# Substitutions in a minibinder against a DUF5069 domain-containing protein

Target, a DUF5069 domain-containing protein from Verrucomicrobiota: MIPLISSGTAGPLGVLHLPRLWLKTLLSAVDQLPPGYKDIRVGFDFMVLEGLKIDPDAARSFIVNERPSYLGFEAWIKAQPGVDLTPANIAEVNAVVTTREKSDRARAEILATIGLPDDGTIKDSILLNALDDWHAVHAELTS

Starting binder, 78 residues: SGFTQEELDRIEDGFVEIYRKYRDSPKVSEILEDFLSPHVSPDIERVFEDLLDFAKDAGNEEGIRVAREALAILRRKR

The two are predicted to dock like this:
């Protein structure tokens, strides 16, 4: 199953990427995450969790072992000792997600896959990940 | 190549565990070398090139540093 939640989406906690992180990890736990997608890794997953002062290994273990609903995952986050859910910190974490551009290599690969030119007009990580997801969903539904 | 997708995924997961636990350790290069030695191939190098891109895409400076070290180890053993 393609994890069709954008990194630009937040749940009630207001933290961008957190719903996508949860869905990818849950799909991995039930062996339904397709090739080319990975649960918790060194990208936005680590930056968001560590920005909130959450141990990424603990978050992964919780999702894998307990298989929570998304709201159950947010409740777990709120209960973690030392978690930083202040509005200023959440804004800082969200800025990491909203301001990042794909590396030249990753951008070129996604644009080639979806059939767009690499002319410098599309560099945003959130948008490129979404276009890659939509391309994959369309291919799956029309194959 | 001689690696299945399941084997590539397991090796990537092993790296992520090493990164989480040992990224600040003075032994991280030794730990990475021991971990990577049985897995040298172009397919594994591609896994670490993708990991480096993920770290760059997120601005994760520690992730960039450790993924580069893994690539350097793989390229030396190639």
């Amino acid at each position: 199953m393609i994890p069709l939640i954008s990194s630009g989406t937040a749940g009630p906690l207001g933290v961008l990427h957190l719903p996508r992180l949860w869905l990818k990890t849950l799909l991995s736990a039930v062996d339904q995450l397709p090739p080319g997608y990975k649960d918790i890794r060194v990208g936005f997953d680590f930056m968001v969790l560590e920005g909130l002062k959450i141990d990424p290994d603990a978050a992964r273990s919780f999702i894998v072992n307990e298989r929570p609903s998304y709201l159950g995952f947010e409740a777990w986050i709120k209960a973690q000792p030392g978690v930083d859910l202040t509005p200023a910190n959440i804004a800082e974490v969200n800025a990491v997600v909203t301001t990042r551009e794909k590396s030249d290599r990753a951008r070129a690969e996604i644009l080639a896959t979806i059939g767009l030119p690499d002319d410098g007009t599309i560099k945003d990580s959130i948008l490129l990940n979404a276009l890659d997801d939509w391309h994959a969903v369309h291919a799956e539904l029309t194959s | 190549s001689g690696f299945t997708q399941e084997e590539l995924d397991r090796i990537e997961d092993g790296f992520v565990e090493i990164y989480r636990k040992y990224r600040d350790s003075p032994k991280v290069s030794e730990i990475l070398e021991d971990f990577l030695s049985p897995h040298v191939s172009p397919d594994i190098e591609r896994v670490f090139e993708d990991l480096l891109d993920f770290a760059k895409d997120a601005g994760n400076e520690e992730g960039i540093r450790v993924a580069r070290e893994a690539l350097a180890i793989l390229r030396r053993k190639r």

The site combines a target loop running from Lys38 to Gly43, the helical residues Phe44, Phe46, Met47 and Glu50, a patch at Pro56 and Asp57, and the stretch around Arg100 to Arg105. The binder approaches mainly with helices 1 and 3. All structures and outcomes here are computational predictions, and none comes from an experiment.

Each trial modifies the baseline, meaning the best design so far, and is compared with it. Substituted positions always belong to the binder.

## Trial 1: arginine 46 to lysine

Arg46, in helix 3, forms a salt bridge with target Glu109 and lies against the like-charged target Arg105. Lysine here is predicted to weaken binding greatly, and the starting design stays the baseline. The variant cannot be placed reliably on the target. Since the charge is preserved, arginine's reach or flat guanidinium group may be what matters.

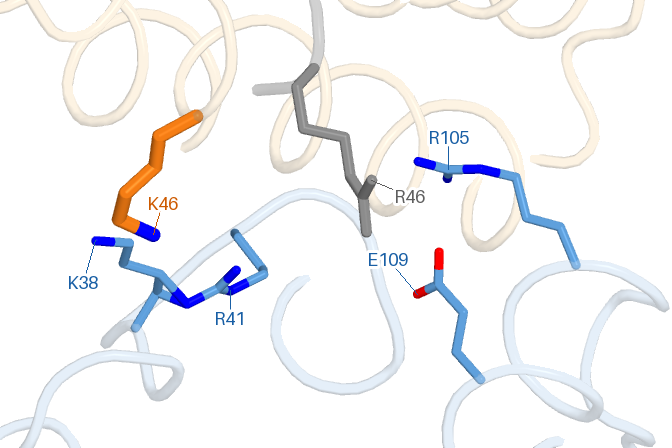
Arginine 46 to lysine, overlaid on the baseline pose near target Arg105 and Glu109, with the old side chain gray, the new one orange and target residues blue. Here and below, any dashes link polar atoms that lie close in one sampled model; some don't hold up in repeat predictions, and the text doesn't count them.

## Trial 2: tyrosine 19 to phenylalanine

Tyr19, in helix 1, rests against target Val42 and Phe46. The variant is expected to be a much weaker binder and is dropped. Its position on the target is uncertain, and the old contacts do not explain why losing only a hydroxyl costs so much.

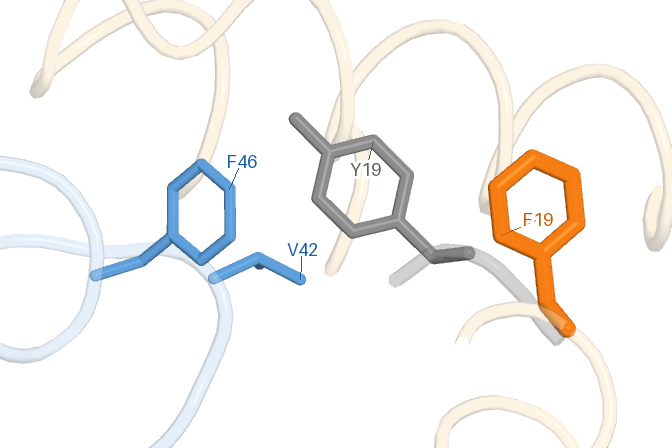
Tyrosine 19 to phenylalanine, with target Val42 and Phe46.

## Trial 3: glutamate 12 to serine, glutamate 49 to tyrosine and aspartate 50 to glutamate

In helix 1, Glu12 touches target Lys38 and pairs with target Arg41. In helix 3, Glu49 grazes target Arg105, while Asp50 forms a salt bridge with it. Together the substitutions are predicted to weaken binding sharply, and none is kept. No dependable binding mode emerges. Removing two acids beside basic target residues could be responsible, but the individual effects cannot be separated.

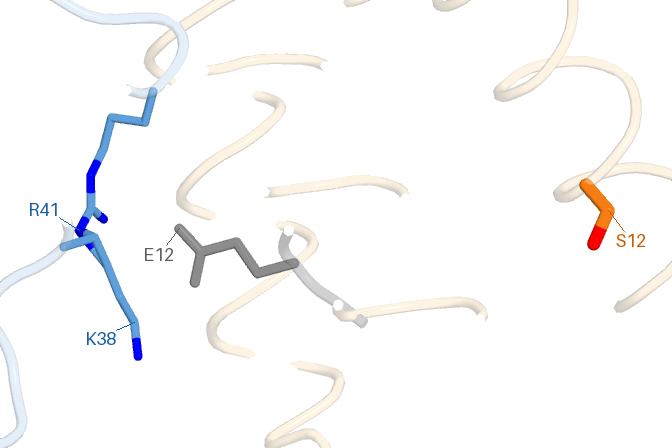
Glutamate 12 to serine, overlaid on the baseline pose beside target Lys38 and Arg41.

## Trial 4: glutamate 17 to arginine

Glu17, in helix 1, has no persistent contact with the target. With arginine, the design is expected to be a far weaker binder, so the baseline stands. The model finds no convincing arrangement for the complex, a result that direct contacts do not explain.

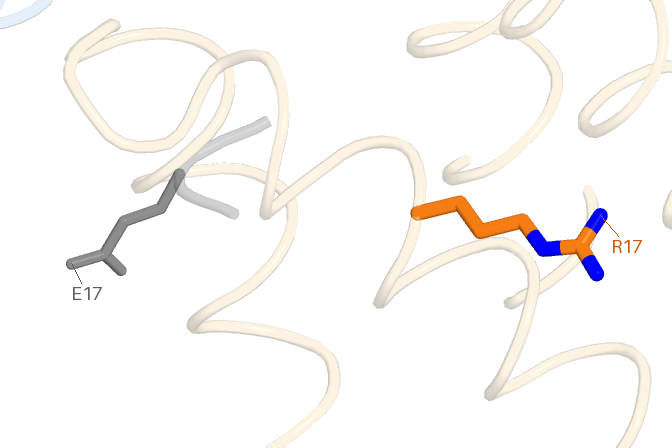
Glutamate 17 to arginine, overlaid on the baseline pose, with no target residue near enough to draw.

## Trial 5: aspartate 50 to glutamate, alanine 58 to valine and asparagine 60 to glycine

Asp50 pairs with target Arg105, and Ala58, also in helix 3, sits against target Gly43 and Phe44. The loop residue Asn60 hydrogen-bonds to the backbone of target Val42 and touches target Met47. This combination is predicted to weaken binding severely and is discarded. The complex is poorly defined. Crowding at position 58, loss of the Asn60 side chain or a displaced salt bridge could each contribute.

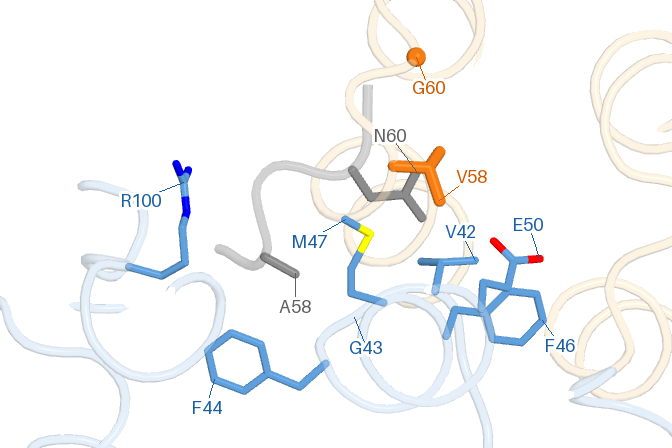
Alanine 58 to valine and asparagine 60 to glycine, overlaid on the baseline pose near target Val42, Gly43, Phe44 and Met47.

## Trial 6: arginine 46 to phenylalanine

Arg46 lies beside target Arg105 and pairs with target Glu109. The phenylalanine variant is expected to be a weaker binder and is set aside. Its placement is unreliable. Removing the like charge evidently is not enough, and the lysine and phenylalanine results together suggest that arginine's particular geometry is useful in this baseline.

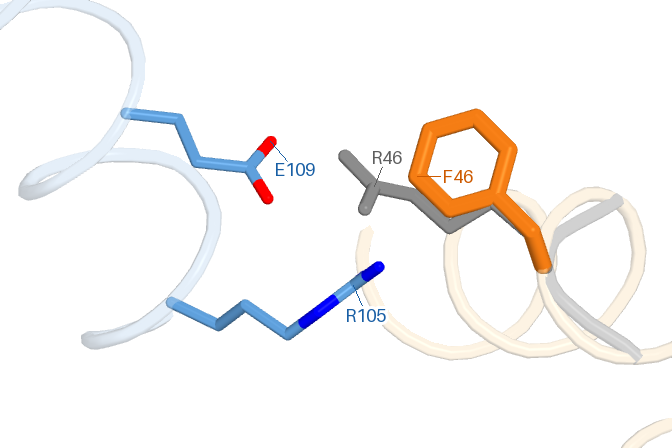
Arginine 46 to phenylalanine, overlaid on the baseline pose with target Arg105 and Glu109.

## Trial 7: phenylalanine 54 to glutamate

Phe54, in helix 3, leans on target Arg41. Glutamate is predicted to strengthen binding greatly, and this variant becomes the baseline.

Glu54 lies along target Arg41, Val42 and Gly43, forming a salt bridge with the arginine and hydrogen bonds to the backbone of the other two. Elsewhere, binder Arg20 loses contact with target Phe46. The gain probably arises because a carboxylate can both complement the positive charge and accept hydrogen bonds from the loop's backbone amides, which a phenyl ring is poorly equipped to do.

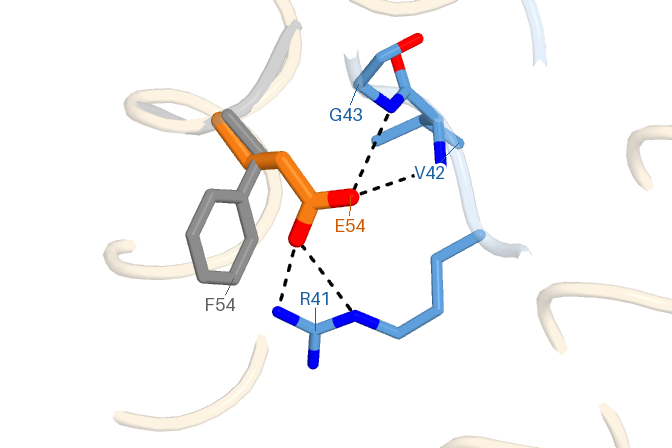
Phenylalanine 54 to glutamate, with target Arg41, Val42 and Gly43.

## Trial 8: alanine 55 to threonine

Ala55, in helix 3, touches target Val42. Threonine is predicted to weaken binding, so alanine stays. Thr55 touches the same valine and gains no new partner. A branched, polar side chain may fit this nonpolar contact less well, and threonine is also less favorable in helices.

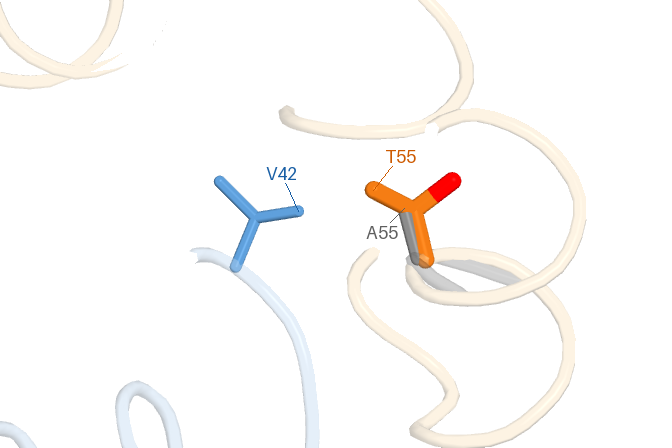
Alanine 55 to threonine, with target Val42.

## Trial 9: glutamate 54 to tyrosine

Glu54 engages target Arg41 and the backbone of target Val42 and Gly43. The tyrosine variant is expected to be a much weaker binder, and glutamate is retained. No clear binding mode remains. Both aromatic residues seen here fare poorly beside glutamate, which suggests that a hydroxyl on a bulky ring cannot stand in for the carboxylate.

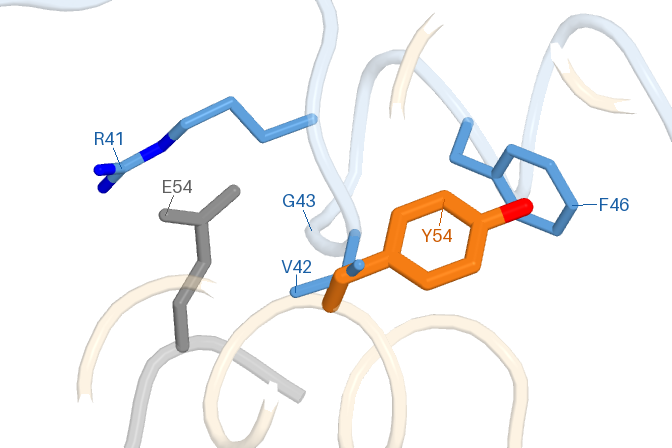
Glutamate 54 to tyrosine, overlaid on the baseline pose at target Arg41, Val42 and Gly43.

## Trial 10: arginine 20 to glutamate

Arg20, in helix 1, lies against target Asp57 and forms a salt bridge with it. Reversing the charge is predicted to weaken binding substantially, and the baseline is unchanged. The variant has no trustworthy placement. Repulsion between the new carboxylate and target Asp57 is a likely cause.

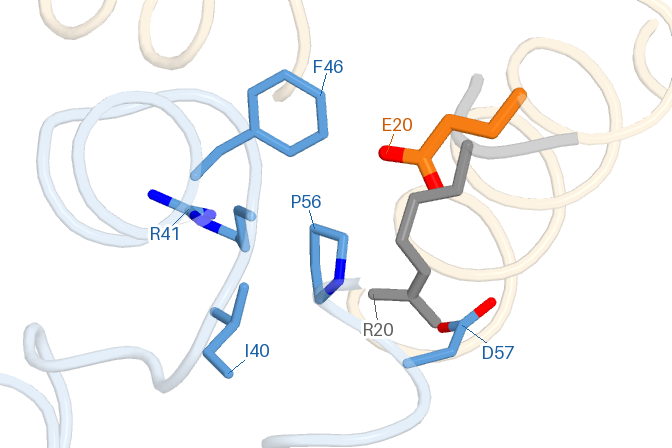
Arginine 20 to glutamate, overlaid on the baseline pose near target Phe46, Pro56 and Asp57.

## Trial 11: aspartate 57 to tryptophan

The binder's own Asp57, in helix 3, pairs with target Lys102, hydrogen-bonds to the side chain and backbone of target Ser103, and makes a backbone hydrogen bond with target Arg100. With tryptophan, the design is expected to be a weaker binder and is not carried forward.

Trp57 spreads across target Phe44, Arg100, Glu101, Lys102 and Ser125, hydrogen-bonding to the last. Binder Lys21 gains a salt bridge with target Asp57, but binder Glu49 and Asp53 lose theirs with target Arg105. The broader contact apparently does not compensate for the lost polar network.

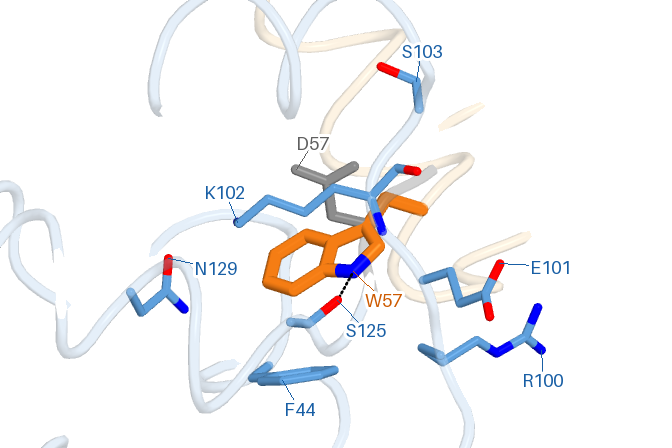
Aspartate 57 to tryptophan, with target Phe44, Arg100, Glu101, Lys102, Ser103 and Ser125.

## Trial 12: alanine 58 to leucine

Ala58 fits against target Gly43 and Phe44. A leucine here is predicted to weaken binding drastically and is rejected. The model cannot settle on a complex. There is probably little room beyond a methyl group, consistent with the earlier combination containing Val58.

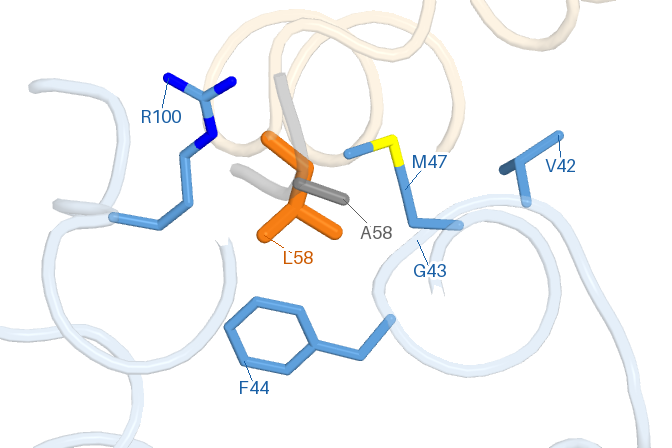
Alanine 58 to leucine, with target Gly43, Phe44 and Met47.

## Trial 13: aspartate 53 to asparagine

Asp53, in helix 3, hydrogen-bonds to target Ser103 and lies against target Arg105 in a salt bridge. The variant is expected to be a far weaker binder, so aspartate remains. Its docking is uncertain. Asparagine keeps roughly the same size and can still form hydrogen bonds, which points to the negative charge as the important feature.

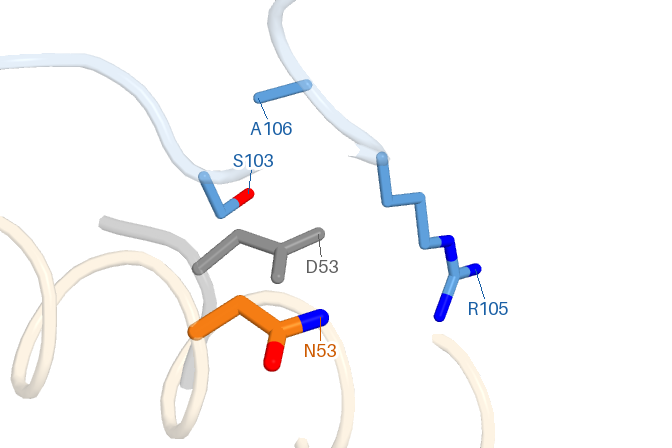
Aspartate 53 to asparagine, with target Ser103, Arg105 and Ala106.

## Trial 14: tyrosine 19 to phenylalanine, glutamate 62 to serine and alanine 67 to isoleucine

Tyr19 rests against target Val42 and Phe46, while Glu62 and Ala67, in helix 4, have no lasting target contacts. The three substitutions are predicted to strengthen binding, and all enter the baseline.

Phe19 keeps both contacts, Ser62 brushes target Phe46, and Ile67 reaches target Val42. Binder Asp13 replaces Glu12 as a salt-bridge partner of target Lys38, and binder Arg20 and Lys21 gain contacts with target Pro56 and Asp57, respectively. Binder Glu49 loses its salt bridge with target Arg105, and binder Asp53 its hydrogen bond to target Ser103.

Fuller nonpolar enclosure of target Val42 may help, but no single substitution can be credited. Phe19 alone fared very poorly in the starting design, so its effect seems to depend on the surrounding sequence.

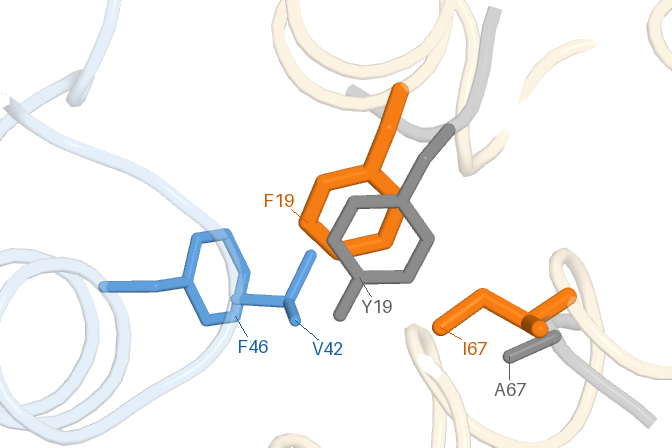
Tyrosine 19 to phenylalanine and alanine 67 to isoleucine, with target Val42 and Phe46.

## Trial 15: glutamate 17 to arginine

Glu17 still makes no regular contact with the target. This time arginine is predicted to leave binding about the same, and the baseline is kept. Arg17 finds no steady partner either. Target Lys38 switches its salt bridge from binder Asp13 to Glu12, and binder Lys21 leaves target Asp57. The contrast with trial 4 may mean that the present interface better tolerates peripheral changes.

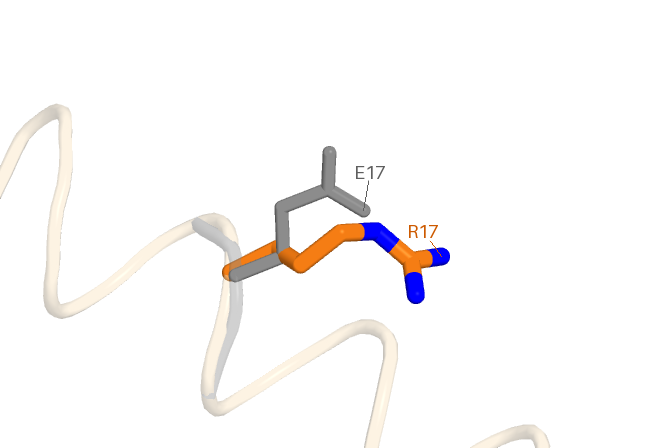
Glutamate 17 to arginine, with no target residue close enough to draw.

## Trial 16: glutamate 17 to lysine

Lysine now replaces the same noncontacting glutamate. The variant is expected to be neither a stronger nor a weaker binder, and Glu17 stays. Lys17 also has no consistent target contact, although binder Glu12 regains its salt bridge with target Lys38. Charge at position 17 appears to matter little in this baseline.

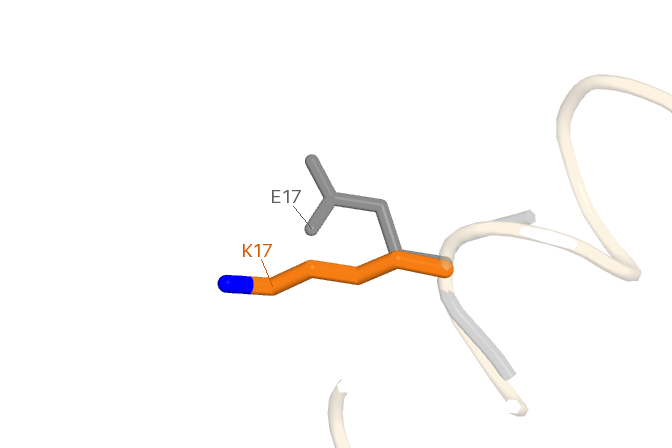
Glutamate 17 to lysine, with no target residue within drawing range.

## Trial 17: arginine 20 to phenylalanine

Arg20 now hydrogen-bonds to the backbone of target Ile40, touches target Pro56 and pairs with target Asp57, but also sits near the like-charged target Arg60. Phenylalanine is predicted to strengthen binding and is adopted.

Phe20 nestles among target Ile40, Phe46, Pro56 and Asp57. Binder Glu12 pairs with target Lys38 as binder Asp9 and Asp13 release it, and binder Lys21 loses contact with target Asp57. The ring probably suits this largely nonpolar patch while removing the repulsion from target Arg60. The salt bridge at position 20 is thus dispensable here, suggesting that glutamate's earlier penalty owed more to introducing a negative charge.

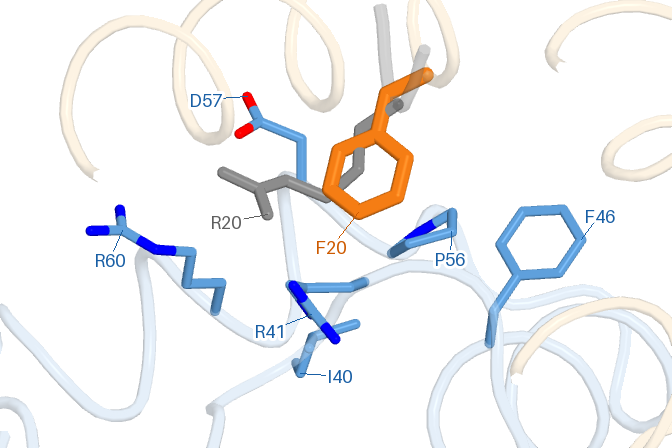
Arginine 20 to phenylalanine, with target Ile40, Phe46, Pro56, Asp57 and Arg60.

## The resulting design

The best design overall comes from trial 17: SGFTQEELDRIEDGFVEIFFKYRDSPKVSEILEDFLSPHVSPDIERVFEDLLDEAKDAGNESGIRVIREALAILRRKR

It differs from the start at Phe19, Phe20, Glu54, Ser62 and Ile67. Its interface is modelled with confidence, and it is expected to be a much stronger binder than the starting design.

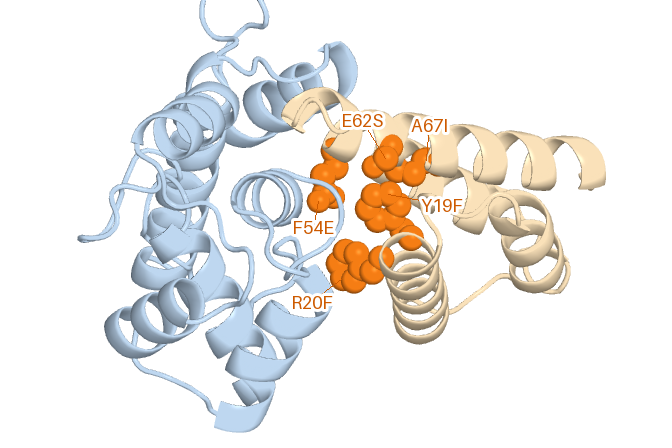
The final complex, with the target pale blue, the binder pale orange and side chains that differ from the start as orange spheres.

## What the predictions favor for this target

The predictions favor acidic binder residues along the target's basic and polar surfaces. Glu54 gives the largest single-substitution gain and, in the final model, keeps a hydrogen bond to the backbone of target Gly43, though not its salt bridge with target Arg41. Binder Asp53 pairs with target Arg105, binder Asp57 hydrogen-bonds to target Arg100 and Ser103, and binder Glu12 pairs with target Lys38 and Arg41.

The nonpolar surface suits an aromatic ring at binder position 20, against target Ile40, Phe46 and Pro56. Binder Phe19 and Ile67 cover target Val42, although their support comes only from a combined trial. Alanine is favored at binder positions 55 and 58, beside target Val42 and Gly43. At the edge, binder Asn60 hydrogen-bonds to the backbone of target Val42, and binder Arg23 pairs with target Glu50.

The predictions argue against aromatic residues at binder positions 54 and 57, neutralizing position 53, an acid at position 20 and added bulk at 55 or 58. Replacing binder Arg46 is also disfavored, though only tested in the starting design.